A nanobody against bacterial E2 family protein E

The starting design was a nanobody of 114 residues, modelled against a helix, a loop and a strand near the N-terminus of a bacterial protein, E2 family protein E.

The target sequence: MSILERHFQDISKKHPNATLELQSGGTAVVSMPAVQLPKGWNRAEVGIKFVVPAGYPQAAPDCFWAEPALALEHGGTPQNTGQQATPGVPSEWLWFSWHPSTWKPNSDNLLTYLNVIRRRLGEAR

The starting nanobody: DVQLQESGGGLVQAGGSLRLSCAASGSLLSMLNVGWWRQAPGKEREFVARIFSDGEIQLADSVKGRFTISIDSAENTLALQMNRLKPEDTAVYYCFAQRLRPYWGQGTQVTVSS

Predicted starting complex, target first:
């Protein structure tokens, strides 16, 4: 079992809705169909995806995508967003330019990266 | 490519039992995890039970103590034993397997009458 598979297994055990799909170019997509959102967003939960680079864990995951309907409670566009095409993510999905502040390949994993995403989504801005 | 086929669904009275089975075209033991999900009308698909490749079993809180999941390695089938069924268990039940991609069965209907 690869390092990616072992780390995804840890995600699966905590988040039963998560799935993994390897892409032809060696990246993989992790899908989380129902991430809970605080007040200030236009919905209580959102589907997200993030891409695991081929050099994982030496290379960190970066950025993430959310379902295109995601918006601020009164219809505003969230900060740090745009459009960024990538294999395995539907082209209409909302790209978030969001990054881990540190990445330690020997101790960080997909769960620690998911916390980076959750920190951003915890702030409706 | 893995194909999954469920069987054993049907109509049962509350308090009754059913056993679902899932036949797989590829080895279930080679998967990262295998399990069962369900979808009631008008609701999102929800997790029910799974077995991980290290043998760990997870059950949703709503089914703990009532449902049992197992693999028959000789027959390469995944089973869900459902006891003390409640009307809230009414749903289409899907067999699921995760390897380098997710695989889903077509689903089998379970209807629990009050």
């Amino acid at each position: 079992m690869s390092i990616l598979e072992r780390h995804f297994q840890d995600i699966s055990k905590k988040h039963p809705n998560a799935t993994l799909e390897l892409q032809s170019g060696g990246t993989a997509v992790v899908s989380m169909p129902a991430v809970q959102l605080p007040k200030g967003w236009n919905r209580a939960e959102v589907g997200i995806k993030f891409v695991v680079p081929a050099g994982y864990p030496q290379a960190a995951p970066d950025c993430f995508w959310a379902e295109p309907a995601l918006a601020l409670e009164h219809g505003g566009t969230p900060q740090n967003t745009g459009q960024q095409a990538t294999p395995g993510v539907p082209s209409e999905w909302l790209w978030f330019s969001w990054h881990p502040s540190t990445w330690k390949p020997n101790s960080d994993n997909l769960l620690t990266y998911l916390n980076v995403i959750r920190r951003r989504l915890g702030e409706a801005r | 490519d893995v194909q999954l086929q469920e069987s054993g669904g049907g109509l049962v009275q509350a308090g009754g039992s059913l056993r679902l089975s899932c036949a797989a075209s590829g080895s279930l033991l080679s998967m990262l995890n295998v399990g069962w999900w369900r979808q009631a009308p008008g609701k999102e698909r929800e997790f029910v039970a799974r077995i991980f490749s290290d043998g760990e079993i997870q059950l949703a809180d709503s089914v703990k103590g009532r449902f049992t999941i197992s693999i028959d390695s000789a027959e390469n089938t995944l089973a869900l034993q459902m006891n003390r069924l409640k009307p809230e268990d009414t749903a289409v039940y899907y067999c699921f397997a995760q390897r380098l991609r997710p695989y889903w069965g077509q689903g089998t209907q379970v209807t629990v009458s009050s």

Every structure and binding effect described here was calculated, and none was measured. Residues are numbered sequentially along each chain, without an antibody numbering scheme.

The binder's CDR1 rested L32 on target M1 and E5. CDR2 gathered around Q9, S12 and K13 of the target helix, while the binder's F47 and R50 met P16 in the loop beyond. CDR3 ran along the target strand from T19 to L22. Each new design was made from the best one so far, the template, and compared with it.

The first design carried R101N in CDR3, and its predicted affinity was far lower. The arginine had lain against target E21, and with asparagine no reliable complex emerged. A short, neutral side chain may have lacked the reach and charge to suit that glutamate.

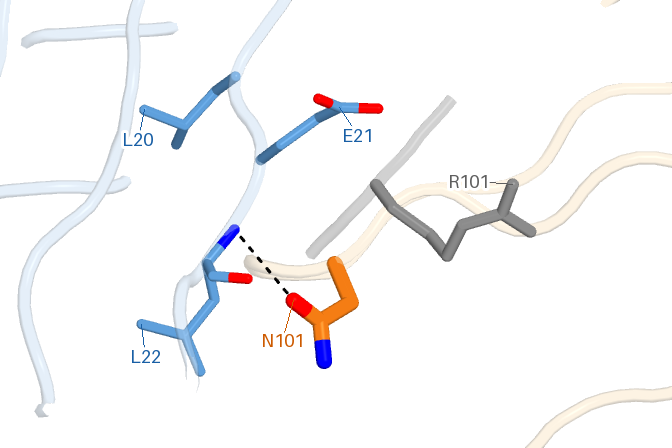
R101N near target L20, E21 and L22, with the old side chain in gray, the new one in orange and target residues in blue. These views use one predicted model apiece and draw its polar contacts as dashes; a bond that most other predictions lack is treated as absent in the text.

E56Q in CDR2, together with R99K in CDR3, outperformed the template in silico. Position 56 still lay against target K13, exchanging its salt bridge for a hydrogen bond. R99 had only grazed target L20, and K99 found no lasting partner. Elsewhere, the binder's N33 and L32 backbone gained hydrogen bonds to target Q9, while F52 lost its packing on Q9 and P102 its packing on E21. These shifts did not clearly explain the gain. Both mutations entered the template.

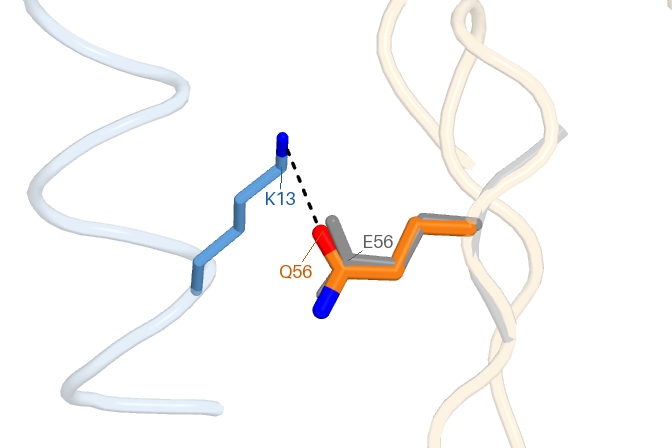
E56Q beside target K13.

Combining F52Y with Q98V was predicted to be severely damaging. The binder's F52 had covered target S12 and K13, while Q98 had lain against F8 and L20 and hydrogen-bonded to the L20 backbone. The variant could not be placed with confidence. Valine cannot make that side-chain bond, and tyrosine adds a hydroxyl that needs room, so either could have been responsible.

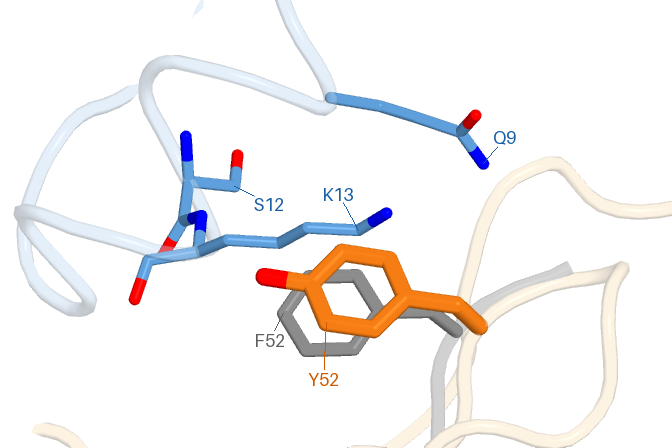
F52Y with target Q9, S12 and K13.

Predicted affinity fell sharply with D54N and R101A. In the template, D54 formed a salt bridge with target K13, and R101 by now formed one with target E21. The mutations removed both charges, and no dependable binding mode remained. Lost charge pairing was a plausible cause, though the two sites could not be separated.

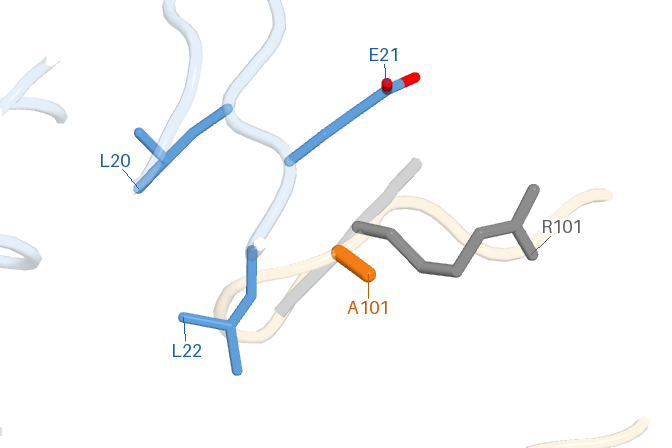
R101A near target L20, E21 and L22.

The CDR2 pair F52M and S53G greatly underperformed in silico. The ring over target S12 and K13 became a flexible chain, and the serine that hydrogen-bonded to target Q9 lost its side chain. The modelled complex was uncertain, perhaps because the loop had become looser as well as poorer in contacts.

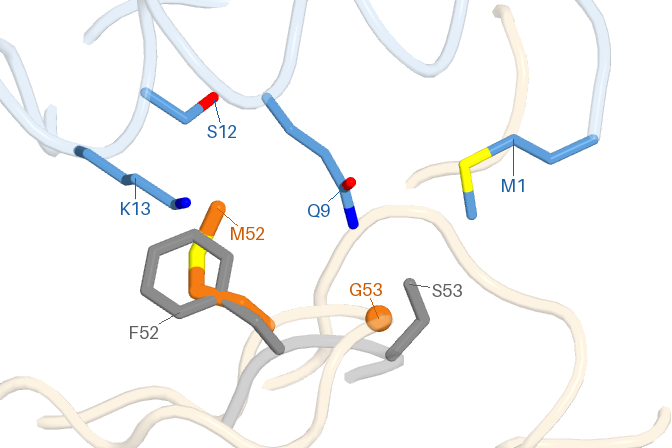
F52M and S53G near target Q9, S12 and K13.

For Q58E with P102A, predicted affinity was much lower. The binder's Q58 had hydrogen-bonded to the backbone of target K13, and P102 had rested on target T19. The variant found no convincing placement. Glutamate cannot donate a hydrogen bond to a backbone carbonyl as glutamine can, and alanine gives up proline's rigidity, so both were suspects.

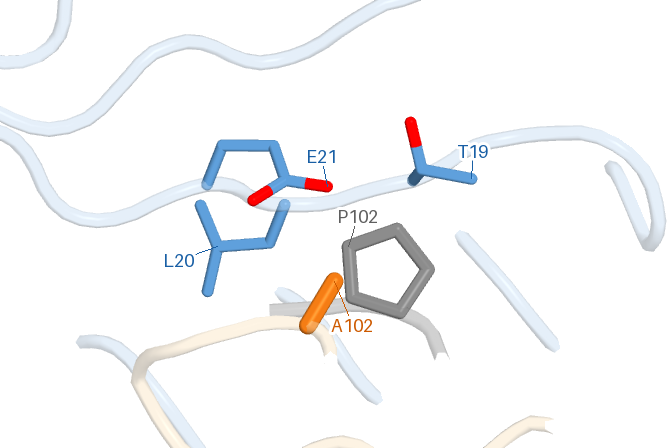
P102A beside target T19, L20 and E21.

L32I and L100E together were predicted to be tolerated, with about no net change. The binder's L32 had touched target M1 and E5 and made a backbone hydrogen bond to Q9, whereas isoleucine packed against E5, F8 and Q9. E100 kept leucine's packing and backbone hydrogen bond with target L22, plausibly because a bond between main chains can survive a change of side chain. The binder's F52 regained Q9, but N33 lost its bonds to Q9 and S12. Neither mutation was kept.

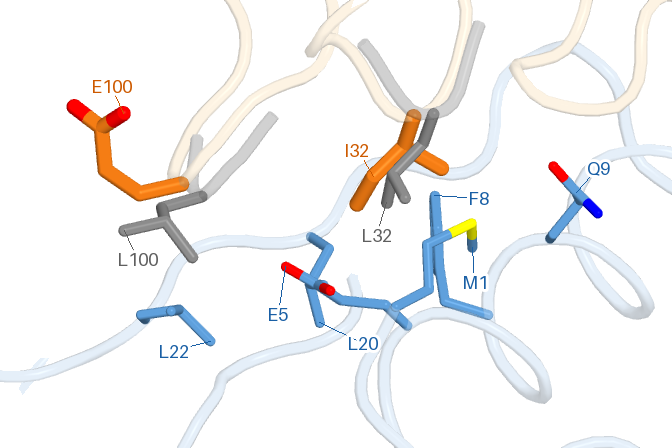
L32I and L100E among target M1, E5, F8, Q9, L20 and L22.

The design with F52H and D54E underperformed by a wide margin in silico. Histidine kept the phenylalanine's contact with target K13 but not with S12. E54 preserved the salt bridge to K13 and added a hydrogen bond to target Q9, while the binder's N33 lost its bonds to Q9 and S12. A smaller, more polar ring and a longer acid may have fitted the helix less well, even with the charges still paired.

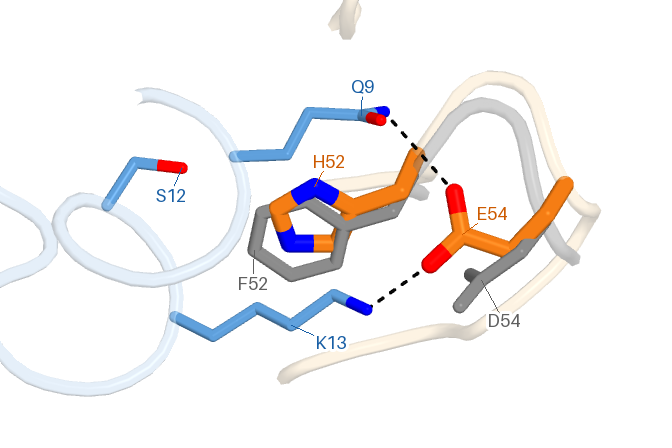
F52H and D54E facing target Q9, S12 and K13.

Pairing L100K with R101N was predicted to be highly damaging. The template's L100 had held target L22 through packing and a backbone bond, with R101 bridging to E21, and the variant gave no trustworthy complex. Since R101N alone had done likewise earlier, this said little about lysine at 100.

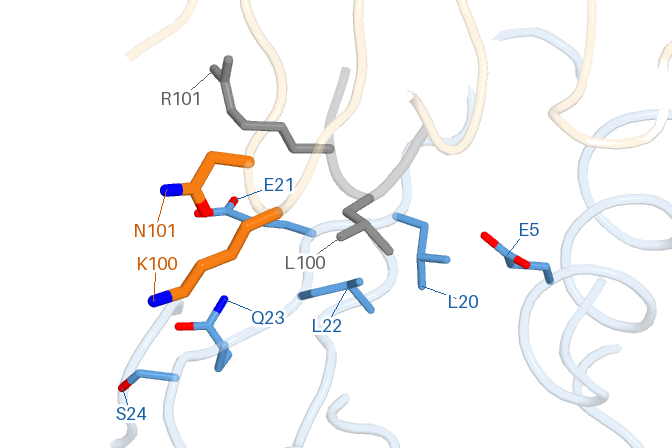
L100K and R101N along target L20 to S24, with E5 also drawn.

With L100Q and R101G, predicted affinity again dropped steeply. The same contacts with target L22 and E21 were at stake, and the binder's position became uncertain. Glycine removed the salt-bridging side chain and probably loosened CDR3, which could have masked any effect of the glutamine.

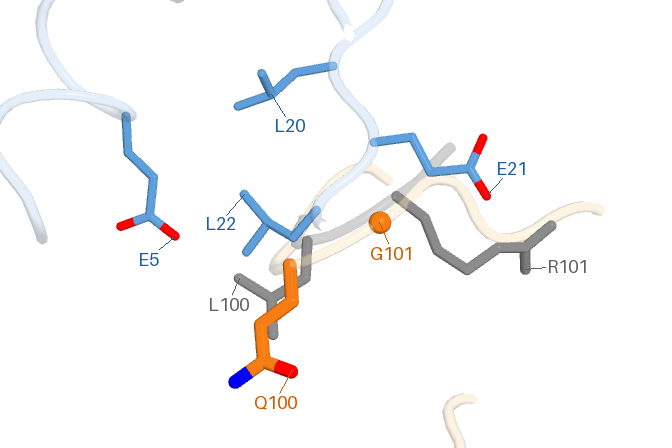
L100Q and R101G near target E5, L20, E21 and L22.

N33M in CDR1 and P102S in CDR3 were jointly predicted to be advantageous. N33 had hydrogen-bonded to target Q9 and S12, whereas methionine merely brushed S12. S102 kept proline's contact with target T19 and added hydrogen bonds to E21 through both backbone and side chain. Serine offers a backbone NH and a hydroxyl, both absent from proline, which could explain the gain, although neither mutation was tried alone. The binder's F52 also picked up target Q9 and L100 picked up E5, while R101 stopped packing on E21. This design became the template.

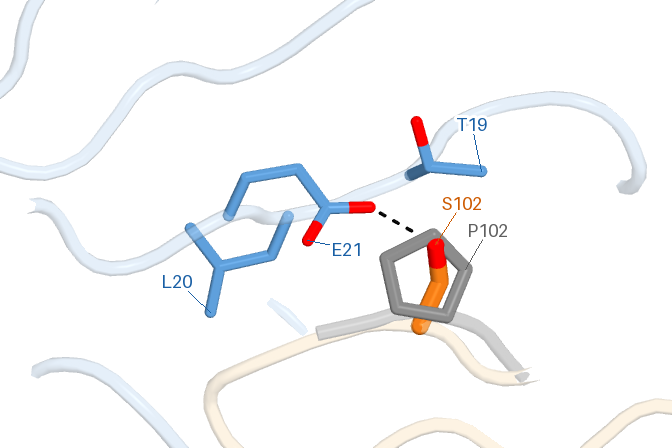
P102S beside target T19, L20 and E21.

L28I in CDR1 left predicted affinity essentially unchanged. Neither side chain made sustained contact with the target, so a neutral result for this conservative swap made sense. The binder's R50 gained a hydrogen bond to the backbone of target P16, without evident benefit, and the template stayed as it was.

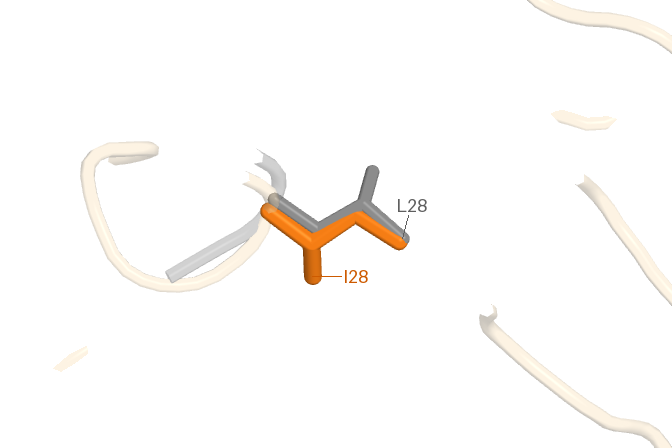
L28I, with no target residue close enough to be drawn.

On its own, L32T heavily underperformed the template in silico. Leucine had lain over target M1 and E5, with its backbone bonded to Q9, and threonine yielded no well-defined complex. Isoleucine had been accommodated earlier despite having the same branching near the backbone, so threonine's smaller size and polarity seemed the likelier problem.

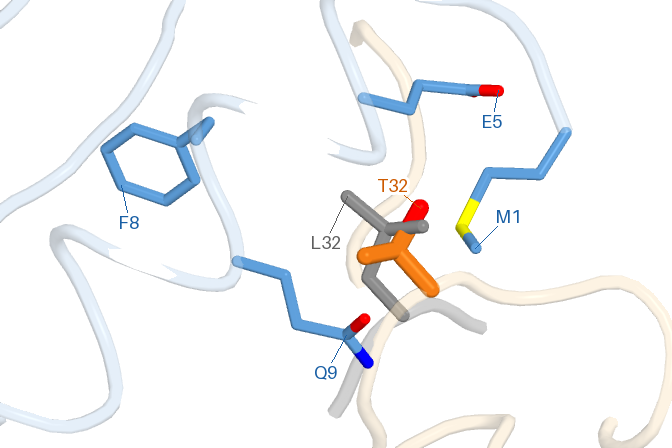
L32T near target M1, E5, F8 and Q9.

Predicted affinity was far lower for L100V with S102N. The binder's L100 had spanned target E5 and L22, and S102 had touched T19 and hydrogen-bonded to E21. The variant could not be docked reliably. Valine may have been too short for its place, or asparagine unable to reproduce serine's bonding geometry.

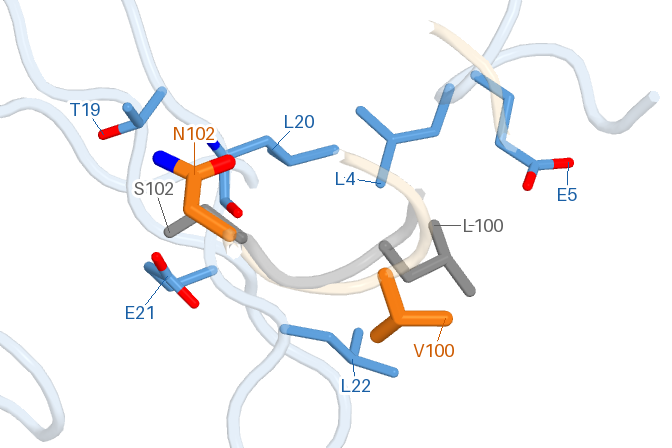
L100V and S102N, laid onto the earlier design's pose, with target E5, T19, E21 and L22.

Q56E, which restored the starting residue, gave higher predicted affinity and was carried forward. Packing on target K13 persisted, and the hydrogen bond became a salt bridge again. With the binder's D54 also paired to that lysine, a second acid appeared to suit it better than an amide. This hinted that the earlier gain from E56Q and R99K had come from R99K, though the surrounding sequence had since changed.

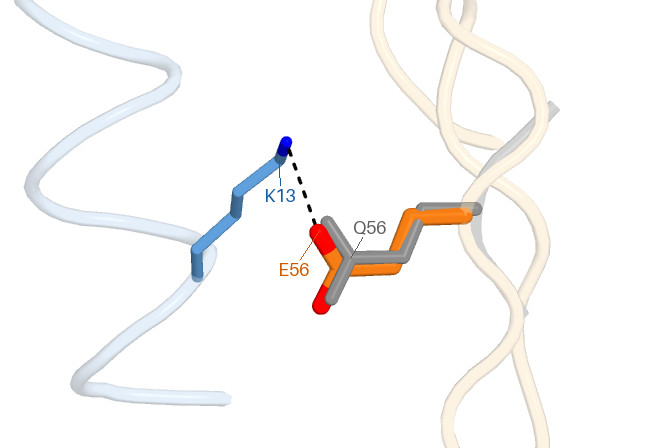
Q56E beside target K13.

The single mutation L32Y was predicted to be very damaging. Where leucine had fitted against target M1 and E5 and bonded through its backbone to Q9, tyrosine left no credible binding mode. Its ring was probably too bulky. Taken with threonine and isoleucine, this suggested a site for a medium-sized aliphatic residue.

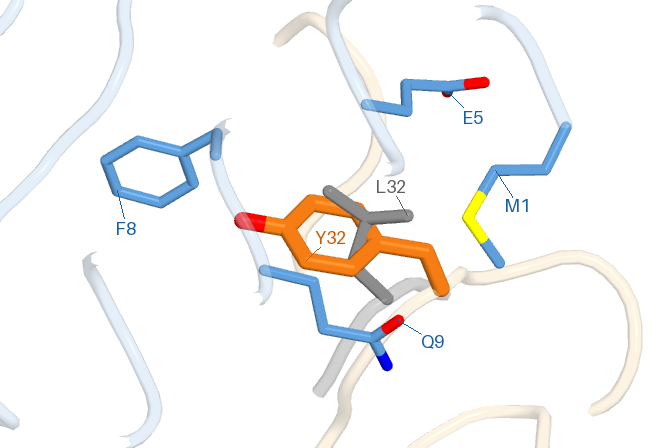
L32Y near target M1, E5, F8 and Q9.

Q58E combined with L100Y fell far below the template in silico. The mutations altered the binder's hydrogen bond to the target K13 backbone and its packing on E5 and L22, and the resulting complex was uncertain. Both designs containing Q58E had fared badly, but each had a second mutation, and here crowding by tyrosine was also plausible.

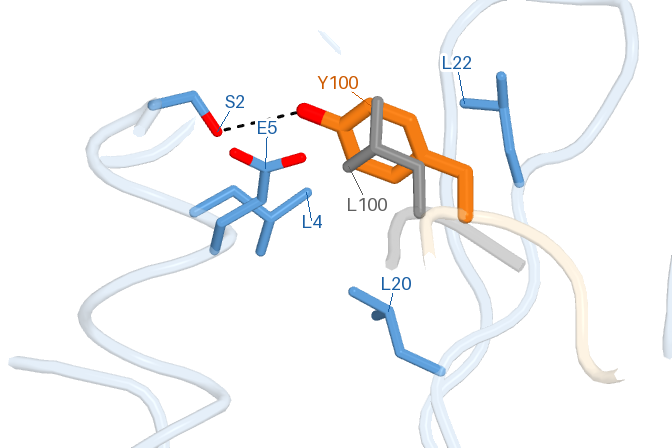
L100Y among target L4, E5, L20 and L22.

R50V in CDR2 lowered predicted affinity greatly. Arginine had hydrogen-bonded to target S12 and to the backbone of S12 and K13, while lying against P16. Valine kept no stable contact. The binder's M33 settled onto S12, and S102 lost its packing on T19. Arginine's length and hydrogen-bond donors probably suited the exposed carbonyls at the end of the helix, which valine could neither reach nor satisfy.

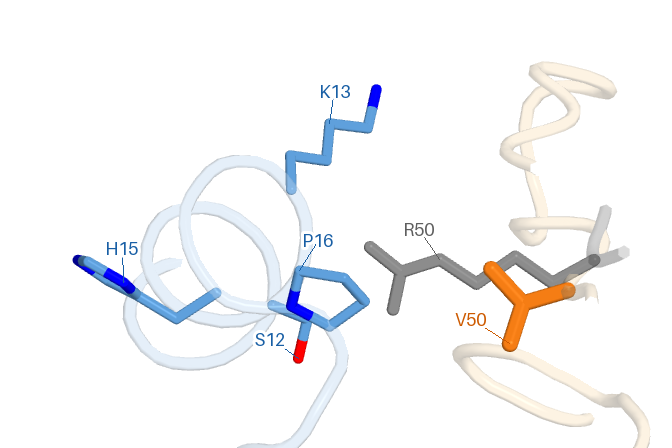
R50V with target S12, K13, H15 and P16.

The best design overall was the template produced by Q56E. It differed from the start by N33M, R99K and P102S, and it far outperformed the start in silico. In its confidently modelled interface, K99 formed a salt bridge with target E5, and the framework residue W37 hydrogen-bonded to target N17.

Its sequence: DVQLQESGGGLVQAGGSLRLSCAASGSLLSMLMVGWWRQAPGKEREFVARIFSDGEIQLADSVKGRFTISIDSAENTLALQMNRLKPEDTAVYYCFAQKLRSYWGQGTQVTVSS

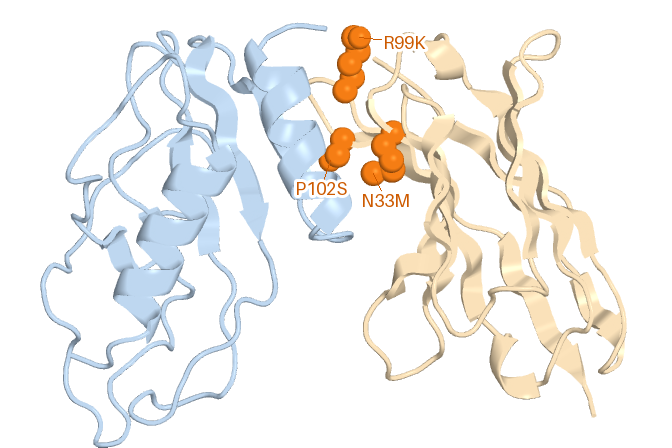
The whole final complex, with the target in pale blue, the binder in pale orange and side chains that differ from the start as orange spheres.

Against the target helix, the predictions favored a medium aliphatic side chain at binder position 32, arginine at 50 for the helix end, and an acid at 56 joining D54 around target K13. Those preferences had support from single mutations. Paired mutations argued less directly for keeping the F52 ring, the S53 hydroxyl and the Q58 amide.

Along the target strand, the predictions favored hydrogen bonds from binder Q98 to L20, from the backbone at 100 to L22, and from serine at 102 to E21, that serine having arrived with M33. Lysine at 99 suited target E5, and position 100 accepted glutamate alongside I32. R101 was worth keeping, since every replacement fared badly, although all preceded S102 and R101 was not among the final contacts. The changes to avoid, as modelled, were a small polar or large aromatic residue at 32, a short hydrophobic one at 50, and loss of negative charge beside target K13.